Designing a minibinder against a DUF3090 protein

The target was a DUF3090 domain-containing protein from Chloroflexota, or possibly one domain of it. Its site comprised a strand, a neighboring helix and acidic loops.

Target sequence: MAEEIDLQPVSHITTDAIGQPGKRVFYIQAWQGTRTITVIVEKIQVQSLAVGLEQFLAELQQRYPDLPEAPGDYDEEHMRIRPPVDPLFRVGELGLGYDTDNDRIVLVAREAVSEEVEENEEPEAEGESAEEGRVVRFWCTRAQLRAMCHWGMEVASRGRPICPQCGEPMDPEGHFCPKKNGHKH

Starting binder, 67 residues: QRDDDDDPPDLLPWFLLRLRRKGGRPYVRVILDAEEPSEESVRRVVERFHEAFEGSDGRFEVRLEDR

The two are predicted to dock like this:
Amino acid sequence: MAEEIDLQPVSHITTDAIGQPGKRVFYIQAWQGTRTITVIVEKIQVQSLAVGLEQFLAELQQRYPDLPEAPGDYDEEHMRIRPPVDPLFRVGELGLGYDTDNDRIVLVAREAVSEEVEENEEPEAEGESAEEGRVVRFWCTRAQLRAMCHWGMEVASRGRPICPQCGEPMDPEGHFCPKKNGHKH
Amino acid sequence: QRDDDDDPPDLLPWFLLRLRRKGGRPYVRVILDAEEPSEESVRRVVERFHEAFEGSDGRFEVRLEDR
């Protein structure tokens, strides 16, 4: 039987990255009172979650036109991950569901069944079995998750090197630098 | 305009993001796990991810799974 943990609801949830450029580890961290849960994620999982959440919210708005738009603004100081960082597991699957009775999005984090999932290209491997890994479910407001995802995209973008001349992030292919005569470098 | 208002089922339990690897490179499999997803909802999801990850070399794929 896989362990299941439910934070219903979370009092706060965030994501963040720790480490040197190019070697940062991403996390999701949530609280319910004094209870803290931290899990390890990949950068692409954060990016995919942000894209998926925005689409999920768009679908909800179409379904429930009177639903107030959830704000996505955040305070960076509040969004920083807090020590101790003691992750429960590495996430292999994230899920989004909606609790209509309470207007909550349920973020489901399922543990990776590591070697087989990571090695196997074949889609049919039973390693996709959700029943084998641990599961944490976070009941969040739409605003909490939107803020987390907006912040998560900002954290993800900070892995790009910063141009010492203009202070703007550099794309892998370069950027126009106004202080370098507008030449791409 | 009515076509833009097609709704998914009330229980939108349709969105799974599964981390996978191919040749050591991570990608995300987006799985639509809804009982009766509308064709329009599926298309919107596919288009959203294509737009967001356009120019990426296989960073995602979208699949519909029956549950």
């Amino acid at each position: 039987m896989a362990e299941e943990i439910d934070l219903q609801p979370v009092s706060h949830i965030t994501t963040d990255a720790i480490g040197q450029p190019g070697k940062r580890v991403f996390y999701i961290q949530a609280w319910q009172g004094t209870r803290t849960i931290t899990v390890i994620v990949e950068k692409i999982q954060v990016q995919s979650l942000a894209v998926g959440l925005e689409q999920f919210l768009a679908e909800l708005q179409q379904r429930y036109p009177d639903l107030p738009e959830a704000p996505g603004d955040y305070d960076e100081e509040h969004m920083r991950i807090r020590p101790p960082v003691d992750p429960l597991f590495r996430v292999g699957e994230l899920g989004l569901g909606y609790d209509t009775d309470n207007d909550r999005i349920v973020l489901v984090a399922r543990e990776a069944v590591s070697e087989e999932v990571e090695e196997n290209e074949e889609p049919e491997a039973e390693g996709e079995s959700a029943e084998e890994g641990r599961v944490v479910r976070f009941w969040c407001t739409r605003a909490q998750l939107r803020a987390m995802c907006h912040w998560g995209m900002e954290v993800a973008s900070r892995g790009r090197p910063i141009c010492p001349q203009c202070g703007e992030p550099m794309d892998p292919e370069g950027h126009f630098c106004p202080k370098k005569n507008g030449h791409k470098h | 305009q009515r076509d833009d208002d097609d709704d998914p089922p009330d229980l939108l339990p349709w969105f799974l993001l599964r981390l996978r690897r191919k040749g050591g490179r991570p990608y995300v499999r987006v799985i639509l796990d809804a009982e009766e997803p509308s064709e329009e909802s599926v298309r919107r999801v596919v288009e959203r991810f294509h737009e967001a990850f356009e120019g990426s070399d296989g960073r995602f794929e979208v699949r519909l799974e029956d549950r």

The binder's first strand paired with target G92 to L96, while its second helix lay against the target helix. All structures and outcomes here were computed, and none was confirmed by experiment.

The first mutant changed R to Y at position 21, Y to W at 27 and A to T at 52. Binder R21 had formed a salt bridge with target E42, Y27 had grazed target I44, and A52 had rested on target V51. The calculation disfavored it. Tyrosine hydrogen-bonded to E42, probably a poor substitute for a charge pair.

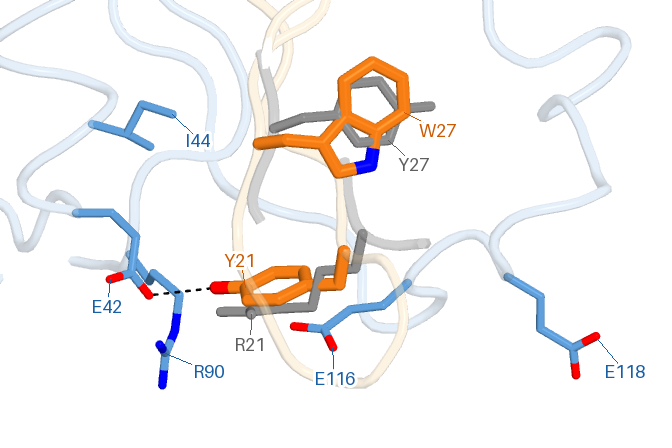
R21Y and Y27W near target E42 and I44, with old side chains gray, new ones orange and target residues blue. In every panel, a dashed line is a polar contact in that particular model; the text goes by what most predictions agree on, which may be fewer bonds.

Next came P to Q at position 8, P to V at 13 and A to G at 52. Binder P8 had made a backbone hydrogen bond to target R63, and P13 had brushed target L96 and G97. Predicted affinity was about unchanged, so the start remained the running best. The R63 bond vanished and glycine hardly reached V51, suggesting neither contact was essential.

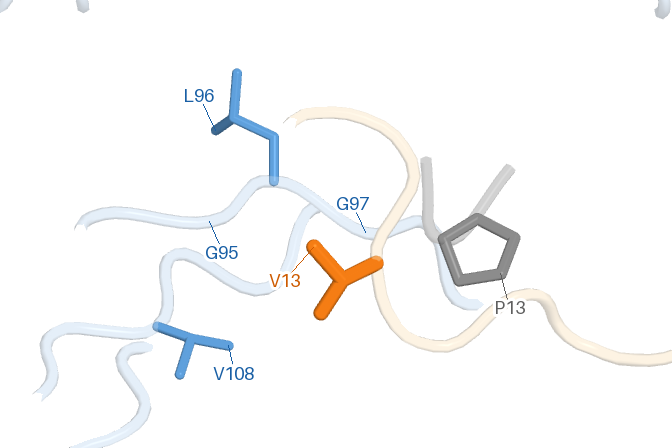
P13V beside target L96 and G97.

Another mutant combined P to I at position 8, R to H at 18 and R to L at 21. Binder R18 had paired with target E93, as R21 had with E42. It was expected to be a much weaker binder. The pose shifted and both salt bridges disappeared, plausibly because histidine is mostly neutral and leucine uncharged.

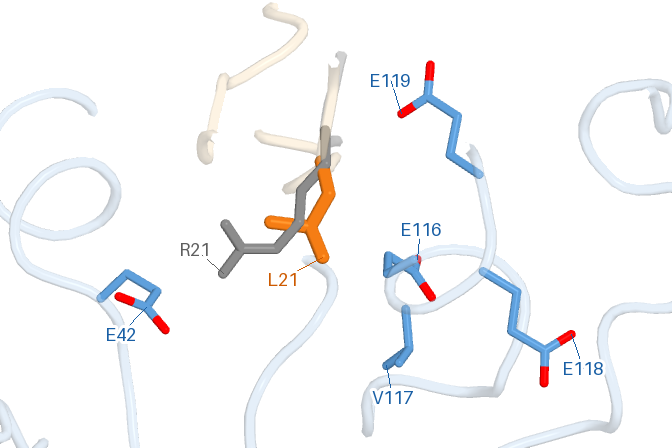
R21L near target E42 and V117.

D to N at position 10, L to M at 16 and R to Y at 48 followed. Binder D10 had made only glancing contacts, while L16 had leaned on target E93 and R48 on target E54. These mutations were computed to be unfavorable. Methionine kept its contact and tyrosine moved onto target V51 and Q55, leaving no clear explanation.

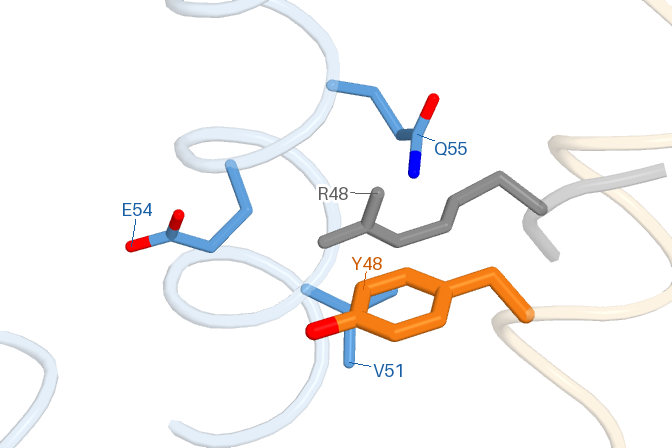
R48Y with target V51, E54 and Q55.

R to H at positions 18 and 21 came with R to N at 44, where the arginine had paired with target E59 and hydrogen-bonded to target Q62. By the model, this mutant was less likely to bind. The pose moved and the salt bridges at these positions were lost, suggesting that the acidic surface preferred positive partners.

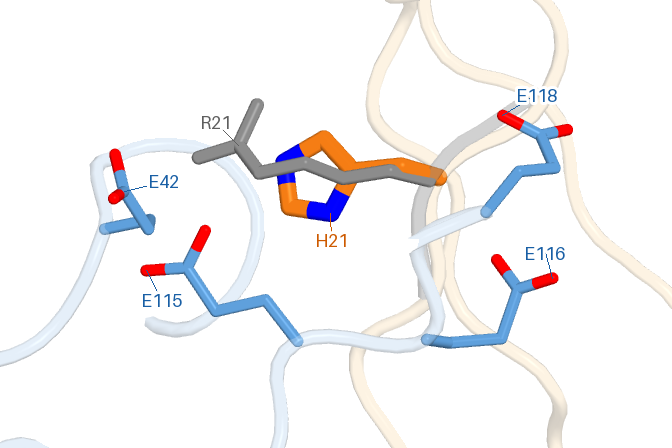
R21H near target E42 and E115.

D to G at position 7, which had skimmed target R63, accompanied R to L at 21, the partner of E42. The pair was expected to reduce affinity. Leucine lay against target E115 and E116 but could not complement their charge, the likelier cause.

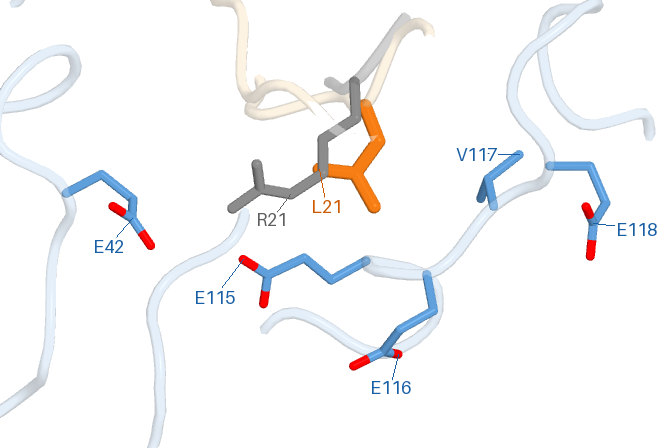
R21L among target E42, E115 and E116.

The next mutations were D to I at position 5, P to L at 8 and V to I at 28. Binder D5 had lacked a steady contact, P8 had bonded to R63, and V28 had touched target I44 and S48. The calculation favored this mutant, which became the running best. In a shifted pose, binder I28 also reached target Q45. Its extra carbon may have improved packing, though no mutant isolated it.

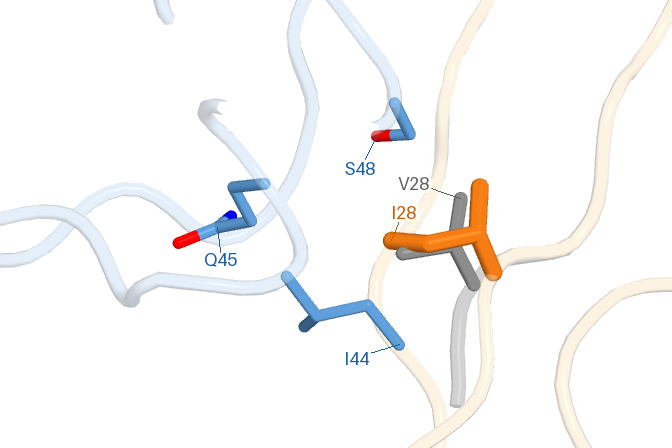
V28I against target I44, Q45 and S48.

On that background came L to F at position 11 and L to E at 19. Binder L11 had touched target D99 and W139, and L19 had covered target E42 and Q45. The result was computed to be highly unfavorable. The pose shifted, and phenylalanine moved to target Y98. Glutamate gained a salt bridge with target R90 but sat near E42, where repulsion may have outweighed it.

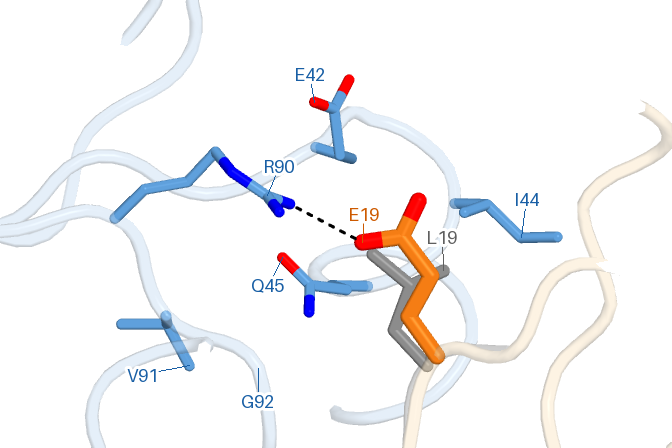
L19E near target E42 and R90.

L to Y at position 19 was paired with F to V at 53, where the ring had lain on target Q47 and S48. A weaker binder was expected. Both new residues reached target I44, but the pose moved, costing binder R21 its salt bridge and binder W14 its hold on target F56 and L96. The altered bulk may have unseated the strand.

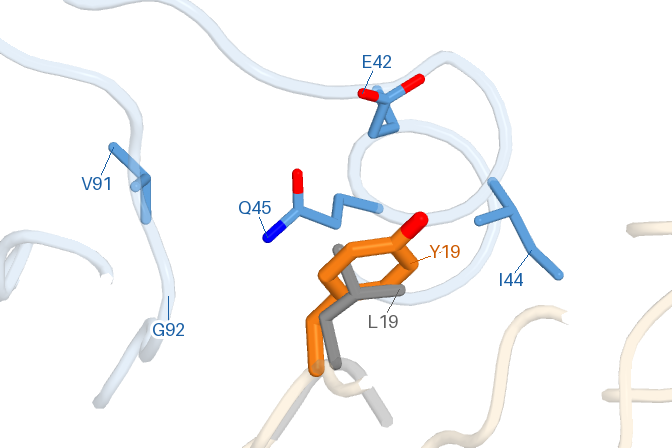
L19Y with target E42, I44 and Q45.

F to Y at position 49 came with R to A at 59. Binder F49 had covered target S48, V51 and G52, while R59 had grazed I44. The calculation showed no real preference, and the running best stayed. Tyrosine kept the ring's packing and hydrogen-bonded to the backbone of S48 and G52, with no evident net benefit.

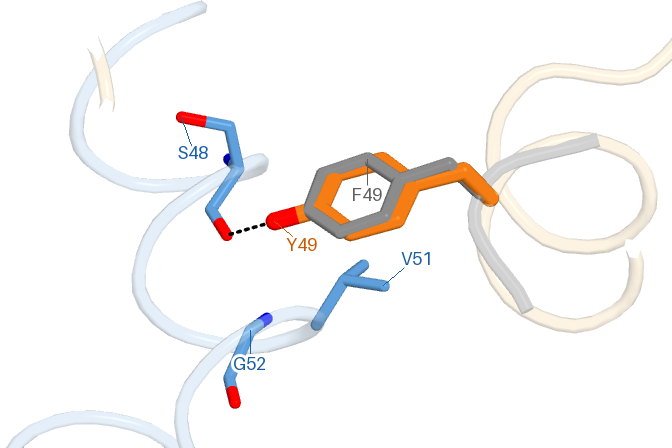
F49Y over target S48, V51 and G52.

Another mutant took R to I at position 18, F to Q at 49 and R to N at 59, at the contacts with E93, the target helix and I44 respectively. The model rated it far less likely to bind and could not place it reliably. Losing a salt bridge and an aromatic contact together was a plausible cause.

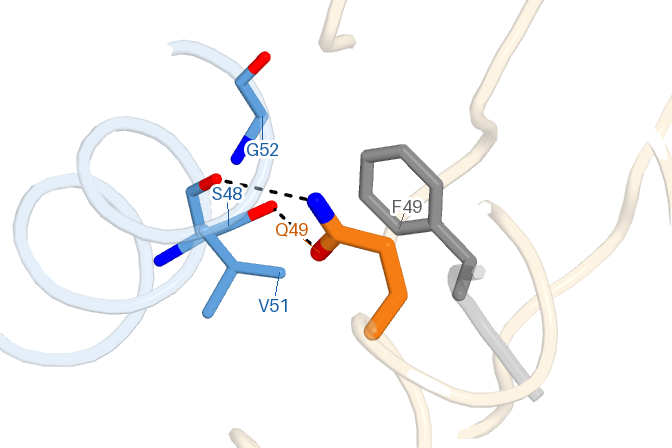
F49Q with target S48, V51 and G52.

W to F at position 14, F to S at 15 and R to L at 20 came next. Binder W14 had lain on target F56 and E59, F15 on target G52 and F56, and R20 had brushed an acidic loop. They were expected to reduce affinity sharply. In the shifted pose, serine kept only its backbone bond to target L96 and phenylalanine scarcely met F56, suggesting too little hydrophobic bulk remained.

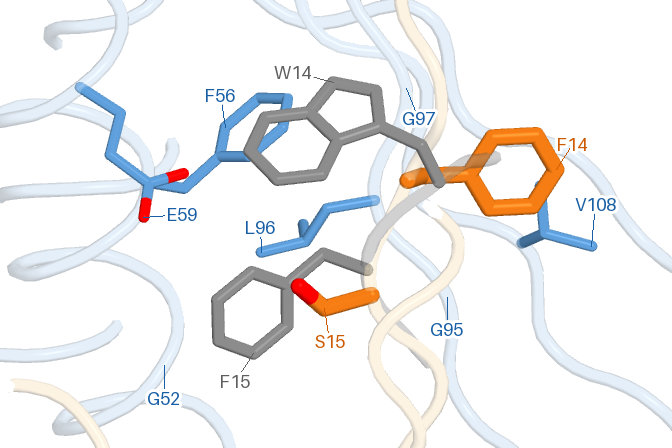
W14F and F15S near target G52, F56 and L96.

F to M at position 15, the residue on G52 and F56, was joined by E to T at 36, which had no steady contact. This pair was expected to enhance affinity and was carried into the running best. Methionine kept G52 and the L96 backbone bond, while binder V45 gained target Q55 and binder F53 gained target I44. A flexible side chain may have let the helix settle, although position 36 could have contributed.

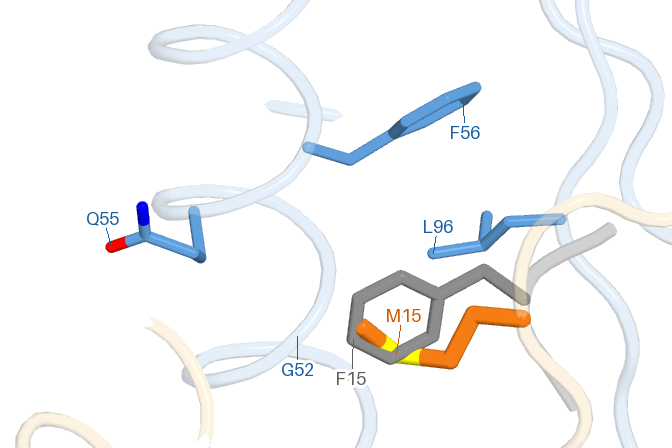
F15M with target G52, F56 and L96.

Then came L to M at position 11 and E to V at 61. Binder L11 now nestled against target G97, Y98, V106 and W139, while E61 had no steady partner. The calculation disfavored the mutant. The pose shifted and methionine retained only W139, so branched leucine probably fitted better.

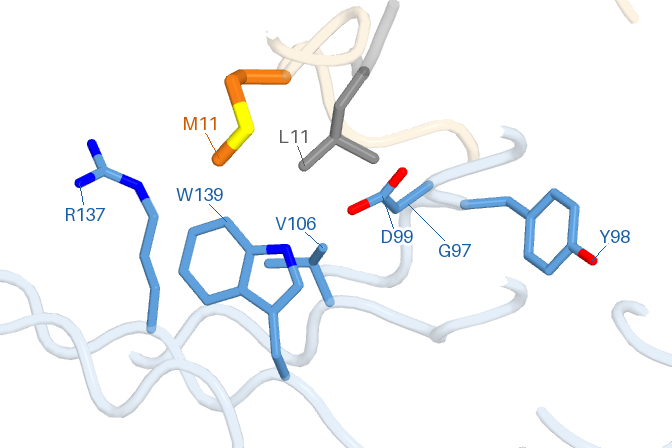
L11M near target Y98, V106 and W139.

L to E at position 12, which had grazed target L96 and G97, accompanied R to D at 21, which had engaged target E42 and E116. The mutant was expected to be a weaker binder. Aspartate made no lasting contact, consistent with an acid facing acids.

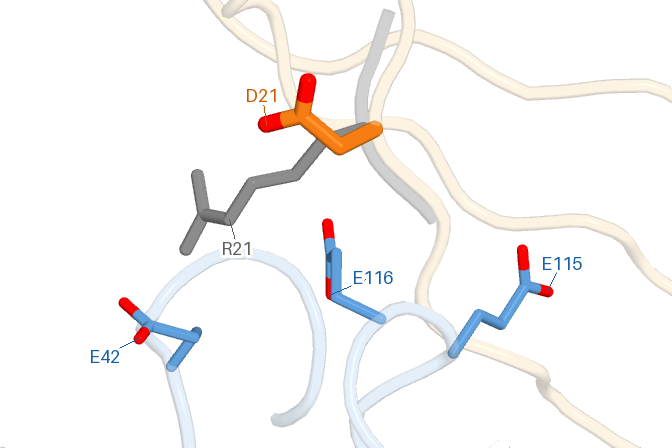
R21D near target E42, E115 and E116.

L to I at position 11, in the patch by W139, came with L to N at 17. Binder L17 had touched target L49 and made a backbone bond to target L94. Binding became much less likely, by the model, and no dependable pose emerged. Polar asparagine may have suited this hydrophobic spot poorly, but isoleucine could have shared the blame.

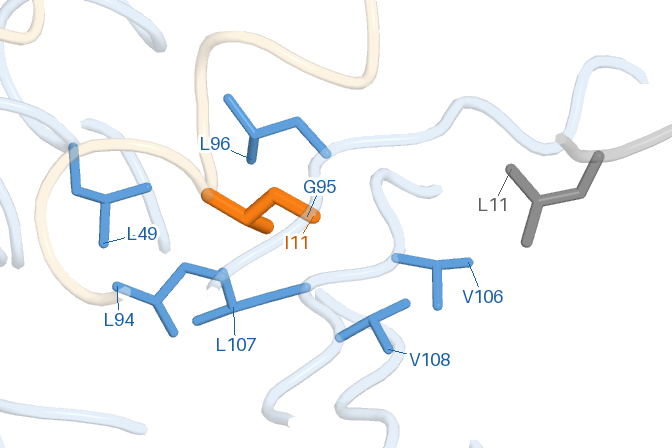
L11I laid onto the earlier design's pose, with target L96, V106 and V108.

R to H at position 20, which had skimmed target E115 and E124, was combined with A to P at 52, the residue on V51. The calculation strongly disfavored them. Neither held a steady contact, and binder F53 left target I44 and S48. Proline lacks a backbone NH and probably distorted the helix.

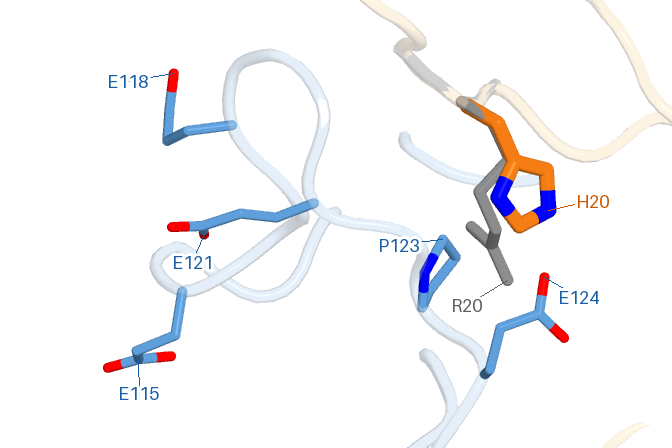
R20H near target E115 and E124.

The best design overall carried D to I at position 5, P to L at 8, F to M at 15, V to I at 28 and E to T at 36. It was expected to bind more strongly than the start, with a confidently modelled interface.

Final binder: QRDDIDDLPDLLPWMLLRLRRKGGRPYIRVILDAETPSEESVRRVVERFHEAFEGSDGRFEVRLEDR

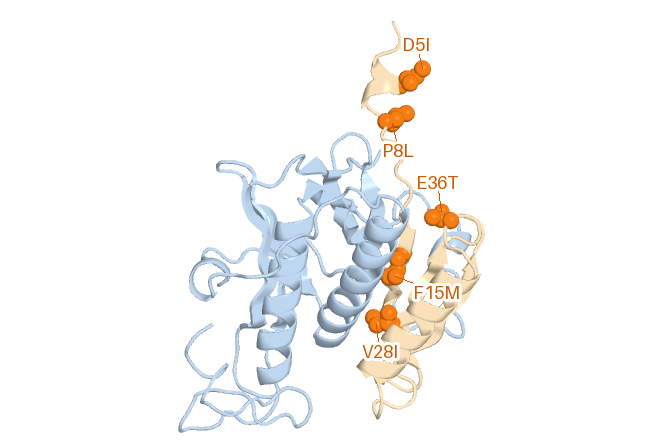
The final complex, target pale blue and binder pale orange, with side chains differing from the start as orange spheres.

Since mutations came in groups, single-position preferences remained inferences. The predictions favored a binder strand paired with target G92 to L96, with tryptophan at 14, methionine at 15, and leucines at 17, 19 and nearby 11. They favored arginines at binder 18, 21 and 44, facing target E93, E42 and E59. Against the target helix, they favored isoleucine at 28, aromatic rings at 49 and 53, and alanine or glycine at 52. They argued against removing those positive charges, placing acids near target E42, making the hydrophobic contacts polar, or putting proline in the binding helix.